Target, an Hpt domain-containing protein from a Chitinophagaceae bacterium: MSEDLIDYSFLEELSGGAPQYKYDILGIFLDTMNEGLHNLANHITSDDFEAIEKQAHALKSPSGIVKVKGMHEIFQKIEHLGRERTGKEEIMQLFAEVQSTYQAAKPILEEERAKNEKLLDKEE

Starting nanobody (VHH): QVQLQESGGGLVQPGGSLRLSCIASGRTSSIFATGWFRQVPGKERTFVSGIIFRGGKTYYVNSVKGRFTISRDRAKNTVYLQMNSLKPEDTAVYYCAAATAETSELYWGQGTQVTVSS

Folding the sequences together gives this model.
Amino acid sequence: MSEDLIDYSFLEELSGGAPQYKYDILGIFLDTMNEGLHNLANHITSDDFEAIEKQAHALKSPSGIVKVKGMHEIFQKIEHLGRERTGKEEIMQLFAEVQSTYQAAKPILEEERAKNEKLLDKEE
Amino acid sequence: QVQLQESGGGLVQPGGSLRLSCIASGRTSSIFATGWFRQVPGKERTFVSGIIFRGGKTYYVNSVKGRFTISRDRAKNTVYLQMNSLKPEDTAVYYCAAATAETSELYWGQGTQVTVSS
């Protein structure tokens, strides 16, 4: 279930499995997604297609570090529509989809982060 | 793409010091983290140290904490590993690796030999 939604293999390789390292990268991902999705929603509401393109572009990068299934592709589609300055209704549908995907992934990622925090406590 | 070149390895006595360098070229602006790994013949490559460029936070495997220090010179596109109080068990080929946000793969250097022997 979580393996299908989230691929941790790159995080493990990068971090060497080190709990502090994994904890921090997961936190950066969560903070970046929370802020970025909020900003993207505002840009969509404002019909600011240039800002939509730029924000969607920036959100593709975190998807390479913590790989949540489908998110990279959705941001790529939103980025393209923003660049073309068209398709607000499709952008809204794609945003709802990526928001739903992230909401499903978020508690799983938070639990993984909490597991690594517990390991730090044991290393005292 | 990103290319990495390590340097600074060599032969030292136990208790000695070495500083490894990892110079990055190519699309270096996309690198978000760099790390050092080491490999002993017949064993898998293992994590030694890492640095996340955003915020500059550093990470170490327990066996090197307090002895090794990773650092970054942003202007030179170079990451260093200062290795102090070296022990024979630190003997290995040391590899630099870089992570970019554009792919889910590490870019690797060719390695530099560190030998700690009396």

The site is mostly helical. It offers hydrophobic and aromatic side chains (Phe10, Leu14, Tyr21, Ile25, Ile28, Ile65) bordered by polar ones such as Glu13, Asp24 and Ser61, plus Gly16 and Lys67 in loops. The nanobody meets it with all three CDRs and framework residue Phe47. Numbering is sequential along each chain, rather than an antibody scheme. Every structure and outcome here comes from computation, not from measurement.

Each variant is built on, and compared with, the best design so far, which I'll call the working design. Edits always refer to the nanobody.

Tyr59Phe, in CDR2, ranks far worse. The original tyrosine lies against target Gln20, Tyr21 and Asp24 and hydrogen bonds to Asp24. Phenylalanine keeps the ring but lacks the hydroxyl, so losing that bond is the likely cause, although the variant gives no reliable pose to check.

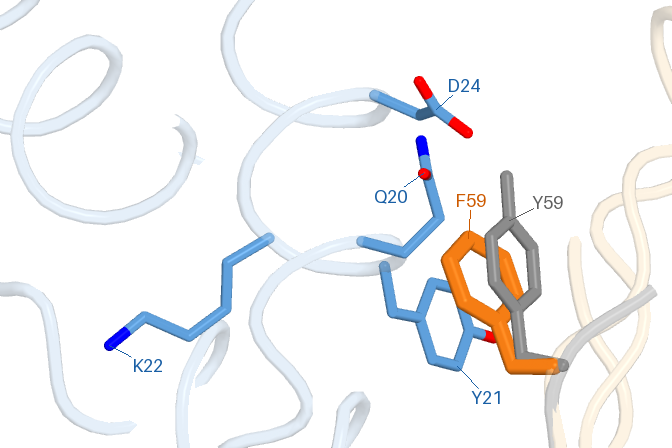
Tyr59Phe laid onto the earlier pose beside target Gln20, Tyr21, Lys22 and Asp24, with the old side chain gray, the new one orange and target residues blue. Throughout, dashed lines are the polar contacts of just the one model drawn; the text counts only contacts that most of the models share.

Gly50Arg, also in CDR2, is a much poorer predicted binder. The glycine only grazes target Tyr21, and with arginine the complex cannot be placed with confidence. There may simply be no room for a long, charged side chain here.

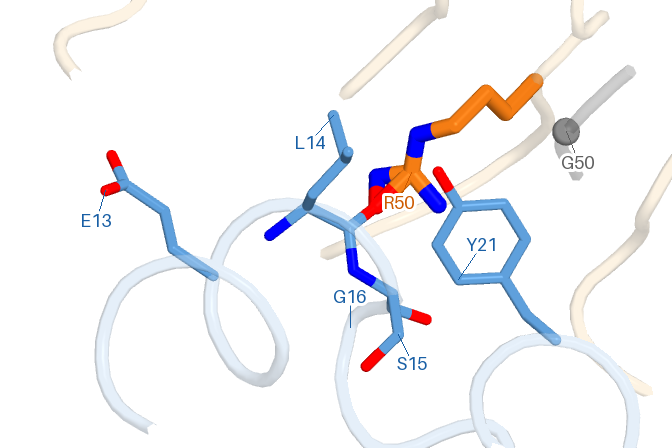
Gly50Arg with target Glu13, Leu14, Ser15, Gly16 and Tyr21.

With Ala33Ser in CDR1, the modelled interaction gets stronger. Alanine makes little contact with target Leu14 and Tyr21, whereas serine hydrogen bonds to Tyr21, plausibly adding a polar anchor for very little bulk. Nearby, binder Phe32 trades target Leu14 for Ile25, and binder Ala101 picks up target Ile65. Ser33 joins the working design.

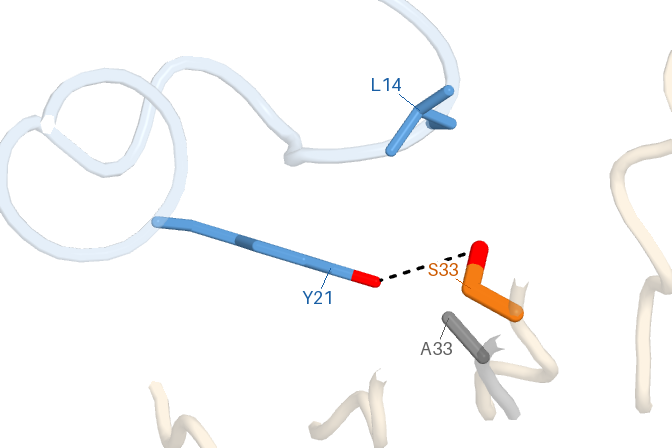
Ala33Ser with target Leu14 and Tyr21.

The same substitution in CDR3, Ala101Ser, is a predicted loss. Alanine sits against target Ser61, Gly64 and Ile65, with a backbone hydrogen bond to His72. Serine has only a backbone bond to Ser61. Binder Phe32, Ile52 and Arg54 also lose their contacts with target Ile25, Ile28 and Thr32, respectively. This snug spot seems to suit a methyl better than a polar group, so Ala101 stays.

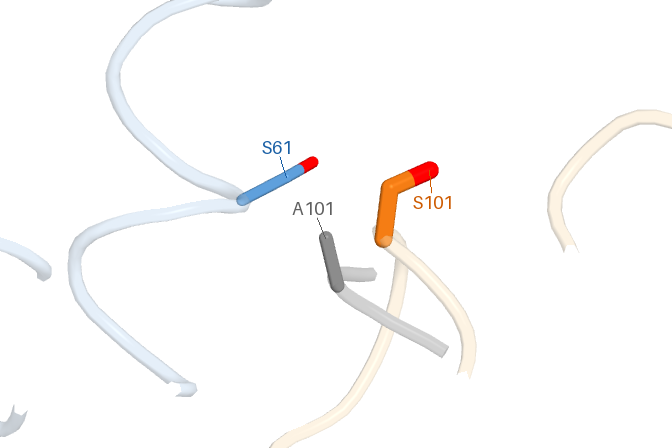
Ala101Ser with target Ser61, the old binder laid onto the new pose.

Tyr59Lys + Glu105Val is predicted to be severely damaging. Lysine still lies along target Gln20, Tyr21 and Asp24, and forms a salt bridge to Asp24 in place of tyrosine's hydrogen bond. CDR3 position 105 only brushes target Phe10 with either residue. I suspect a flexible lysine cannot stand in for a rigid ring carrying a hydroxyl, but the valine could share the blame.

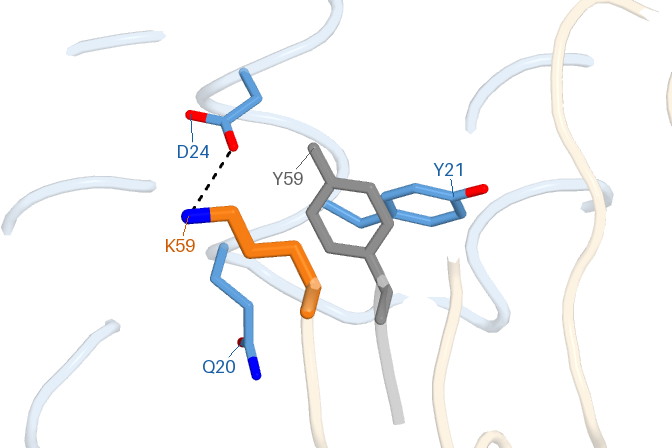
Tyr59Lys with target Gln20, Tyr21 and Asp24.

Ile52Leu leaves the ranking about where it was. In CDR2, isoleucine rests on target Tyr21, Ile25 and Ile28, and leucine keeps all but Ile28. This hydrophobic patch apparently accepts either shape, and the working design retains isoleucine.

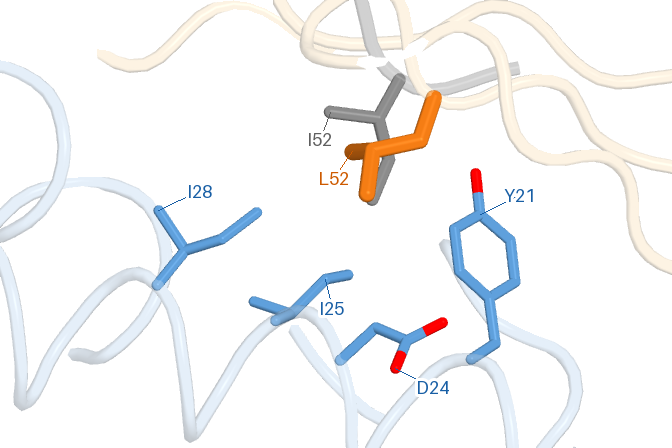
Ile52Leu with target Tyr21, Asp24, Ile25 and Ile28.

Gly55Asn is a predicted gain. This CDR2 glycine has no consistent contact with the target, and asparagine just reaches target Ile28, while binder Ile52 loses target Ile25. The contacts don't explain the improvement, though an effect on loop shape is possible. Asn55 is carried forward.

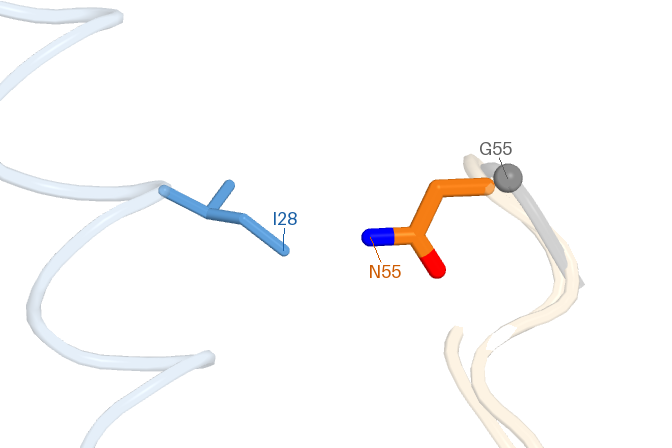
Gly55Asn with target Ile28.

Asn55Leu + Tyr59Phe makes the modelled interaction much weaker. Leucine does settle against target Ile28, but Phe59 holds only target Tyr21, giving up Gln20 and Asp24 along with the hydrogen bond. Binder Phe47 also leaves target Ser15 and Gly16, and binder Arg54 leaves Ile28. Since Tyr59Phe was heavily penalized alone, it is the likely culprit, and leucine's own effect remains unknown.

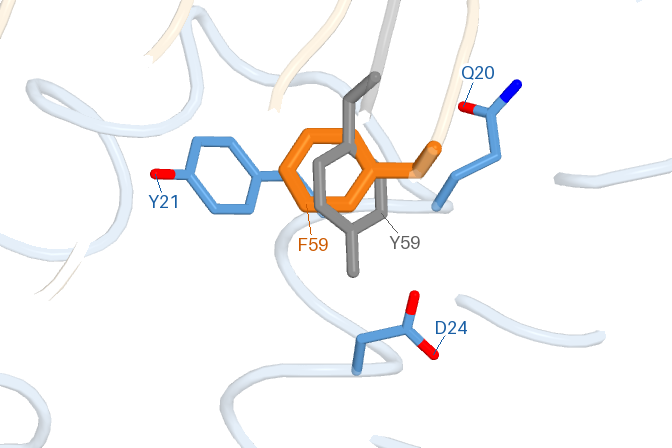
Tyr59Phe with target Gln20, Tyr21 and Asp24.

For Leu106Lys, in CDR3, the predicted loss is large. Leucine covers target Phe10, Glu13 and Leu14. Lysine engages only Glu13, adding a salt bridge and a hydrogen bond to its backbone, and binder Ser104 comes off target Phe10 too. An exposed ion pair competes with water and probably cannot repay the lost hydrophobic cover. Leu106 stays.

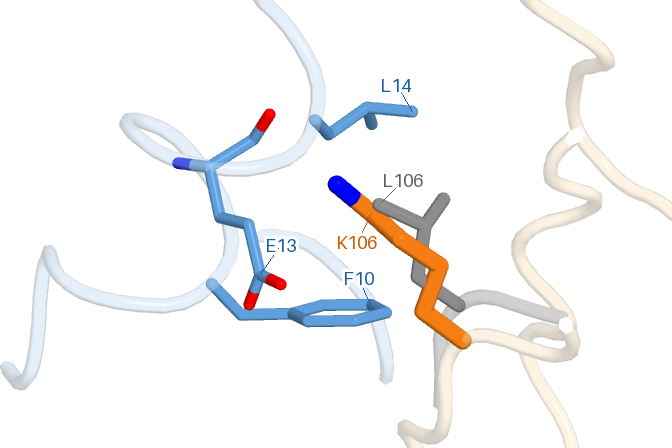
Leu106Lys with target Phe10, Glu13 and Leu14.

Phe32Tyr + Thr100Asp is a better predicted binder. In CDR1, tyrosine keeps phenylalanine's packing on target Ile25 and Ile65. In CDR3, threonine lightly touches target Phe10 and Ile65, and aspartate only Phe10. The new interaction is elsewhere, a salt bridge from binder Glu102 to target Lys60, which may reflect a slightly repositioned CDR3. Neither edit can be credited separately, and both enter the working design.

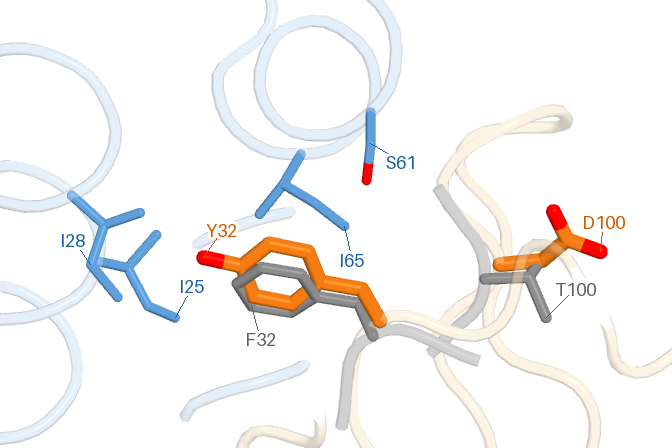
Phe32Tyr + Thr100Asp with target Ile25, Ile28, Ser61 and Ile65.

Arg54Asn is predicted to be tolerated, with no real change. The CDR2 arginine lies on target Ile28 and hydrogen bonds to target Thr32. The shorter asparagine makes no lasting contact, and binder Ile52 loses Ile28 as well. That suggests this edge of the site contributes little. Arg54 remains.

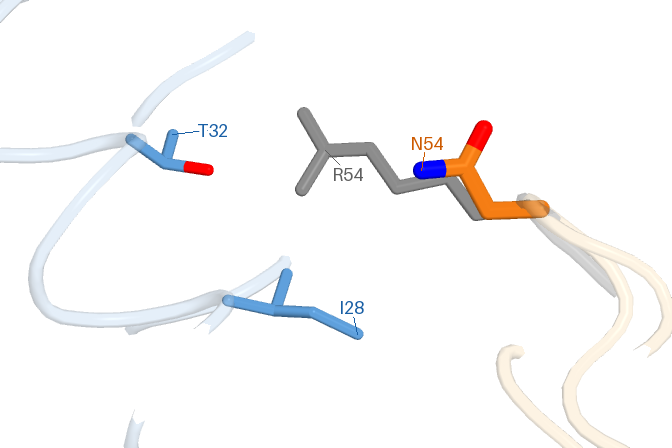
Arg54Asn with target Ile28 and Thr32.

Ser33Asp + Ser104Gly ranks worse. Asp33 still hydrogen bonds to target Tyr21. In CDR3, Ser104 rests on target Phe10 and Lys67 and hydrogen bonds to Lys67 and the Gly64 backbone, whereas glycine offers just a backbone bond to Lys67. Binder Glu102 gains a backbone bond to target His72, but binder Tyr32 and Ala99 lose target Ile25 and Leu14, respectively. The cost could come from removing the side chain at 104, putting a charge near hydrophobic surface at 33, or both. Both serines stay.

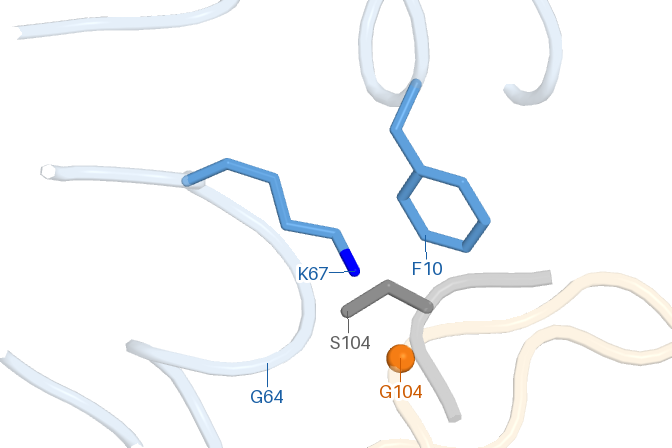
Ser104Gly with target Phe10, Gly64 and Lys67.

Ile51His makes no appreciable difference to the prediction. Either residue at this CDR2 position scarcely meets target Tyr21, so the side chain probably has little role at the interface. Binder Ala99 loses target Phe10 without an evident penalty. The edit is not kept.

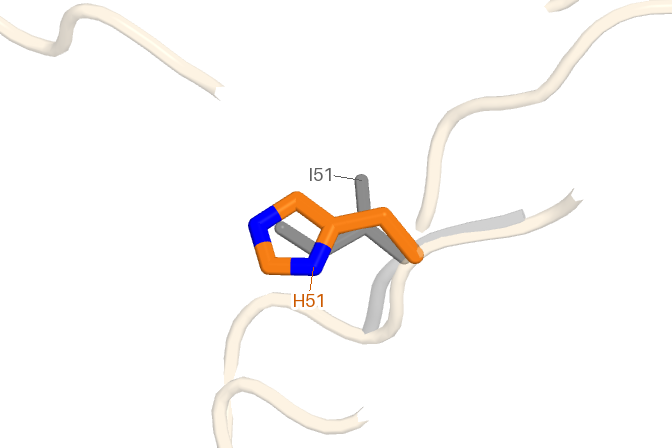
Ile51His, with no target residue close enough to be drawn.

Asp100Pro weakens the modelled interaction. Aspartate only skims target Phe10 and proline has no stable contact, but the rest of CDR3 suffers. Binder Glu102 loses its salt bridge to target Lys60, binder Ser104 its hydrogen bond to target Lys67, and binder Leu106 its packing on target Leu14. Proline restricts the backbone and has no amide hydrogen, so it may distort the loop. Asp100 stays.

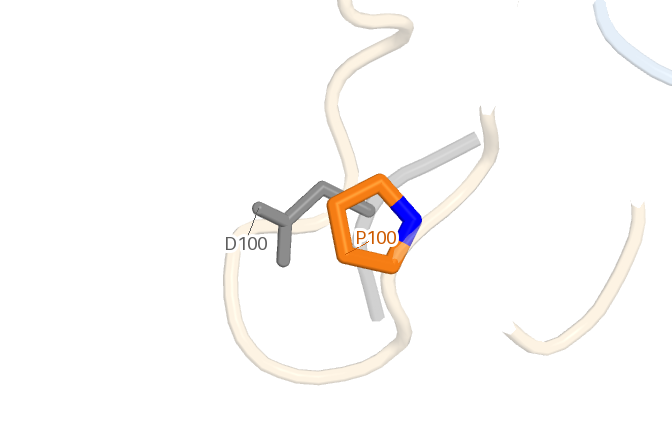
Asp100Pro, with no target residue close enough to be drawn.

Tyr32Glu + Asp100Glu is a poorer predicted binder. Glu32 keeps tyrosine's contact with target Ile65 and hydrogen bonds to target Ser61, but gives up Ile25. Glu100, like aspartate, hardly reaches target Phe10, and binder Arg54 loses its bond to target Thr32. Replacing a ring with a charge beside the target's isoleucines is the more obvious liability, though the edits are not separated. Neither is kept.

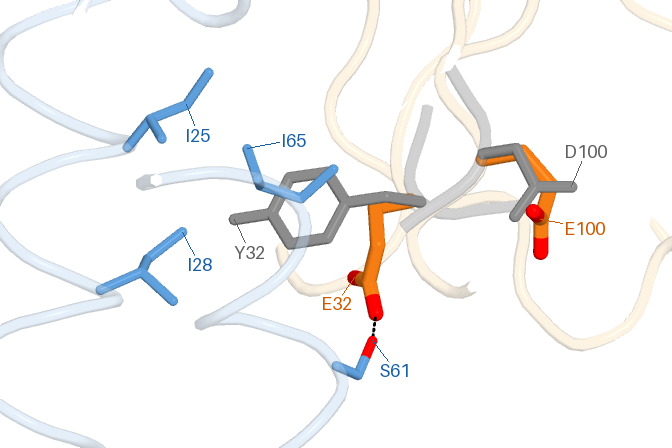
Tyr32Glu + Asp100Glu with target Ile25, Ile28, Ser61 and Ile65.

Arg54Tyr ranks about level with the working design. Tyrosine keeps arginine's contact with target Ile28 but not the hydrogen bond to target Thr32, and binder Ile52 again loses Ile28. As with asparagine, the bond appears dispensable, and the working design is unchanged.

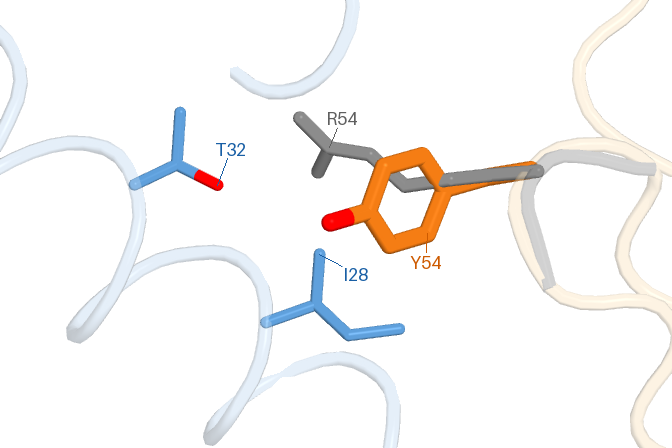
Arg54Tyr with target Ile28 and Thr32.

The best design overall carries Phe32Tyr + Ala33Ser + Gly55Asn + Thr100Asp. It ranks far better than the starting nanobody, and its interface is predicted with confidence.

Final sequence: QVQLQESGGGLVQPGGSLRLSCIASGRTSSIYSTGWFRQVPGKERTFVSGIIFRNGKTYYVNSVKGRFTISRDRAKNTVYLQMNSLKPEDTAVYYCAAADAETSELYWGQGTQVTVSS

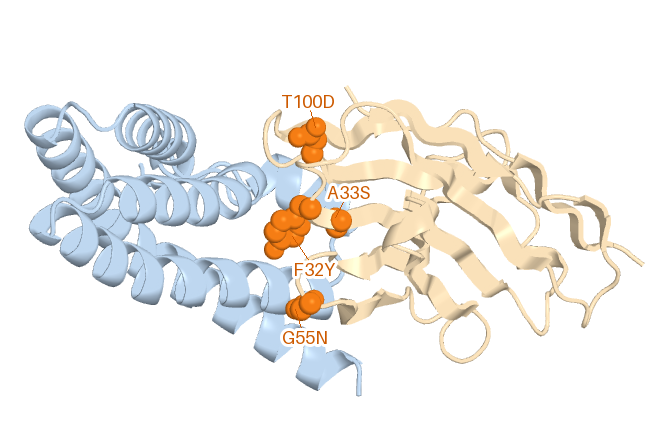
The whole final complex, with the target pale blue, the binder pale orange and the side chains that differ from the start as orange spheres.

For this target, the predictions favor covering the hydrophobic surface and placing neutral hydrogen-bonding groups along it. The clearest preferences are binder Tyr59, with its ring on target Tyr21 and a hydrogen bond to Asp24, and binder Leu106 over target Phe10 and Leu14. They also favor a small hydroxyl at binder 33 for target Tyr21, alanine at 101 against target Ser61 and Ile65, and glycine over arginine at 50. Asn55 is preferred to glycine for reasons the contacts leave open.

Support for an aromatic at binder 32 on target Ile25 and Ile65, for Ser104 near target Gly64 and Lys67, and for aspartate over threonine at 100 comes only from paired edits. Binder Phe47 on target Ser15, Gly16 and Tyr21, Ala99 on target Phe10 and Leu14, and the salt bridges from binder Lys57 and Glu102 to target Asp24 and Lys60 complete the modelled interface, but are never edited. Binder positions 51 and 54 look permissive, and 52 takes isoleucine or leucine.

The predictions argue against removing the hydroxyl at 59, adding bulk and charge at 50, putting proline at 100, or trading hydrophobic packing for a charged side chain, even one that makes a salt bridge.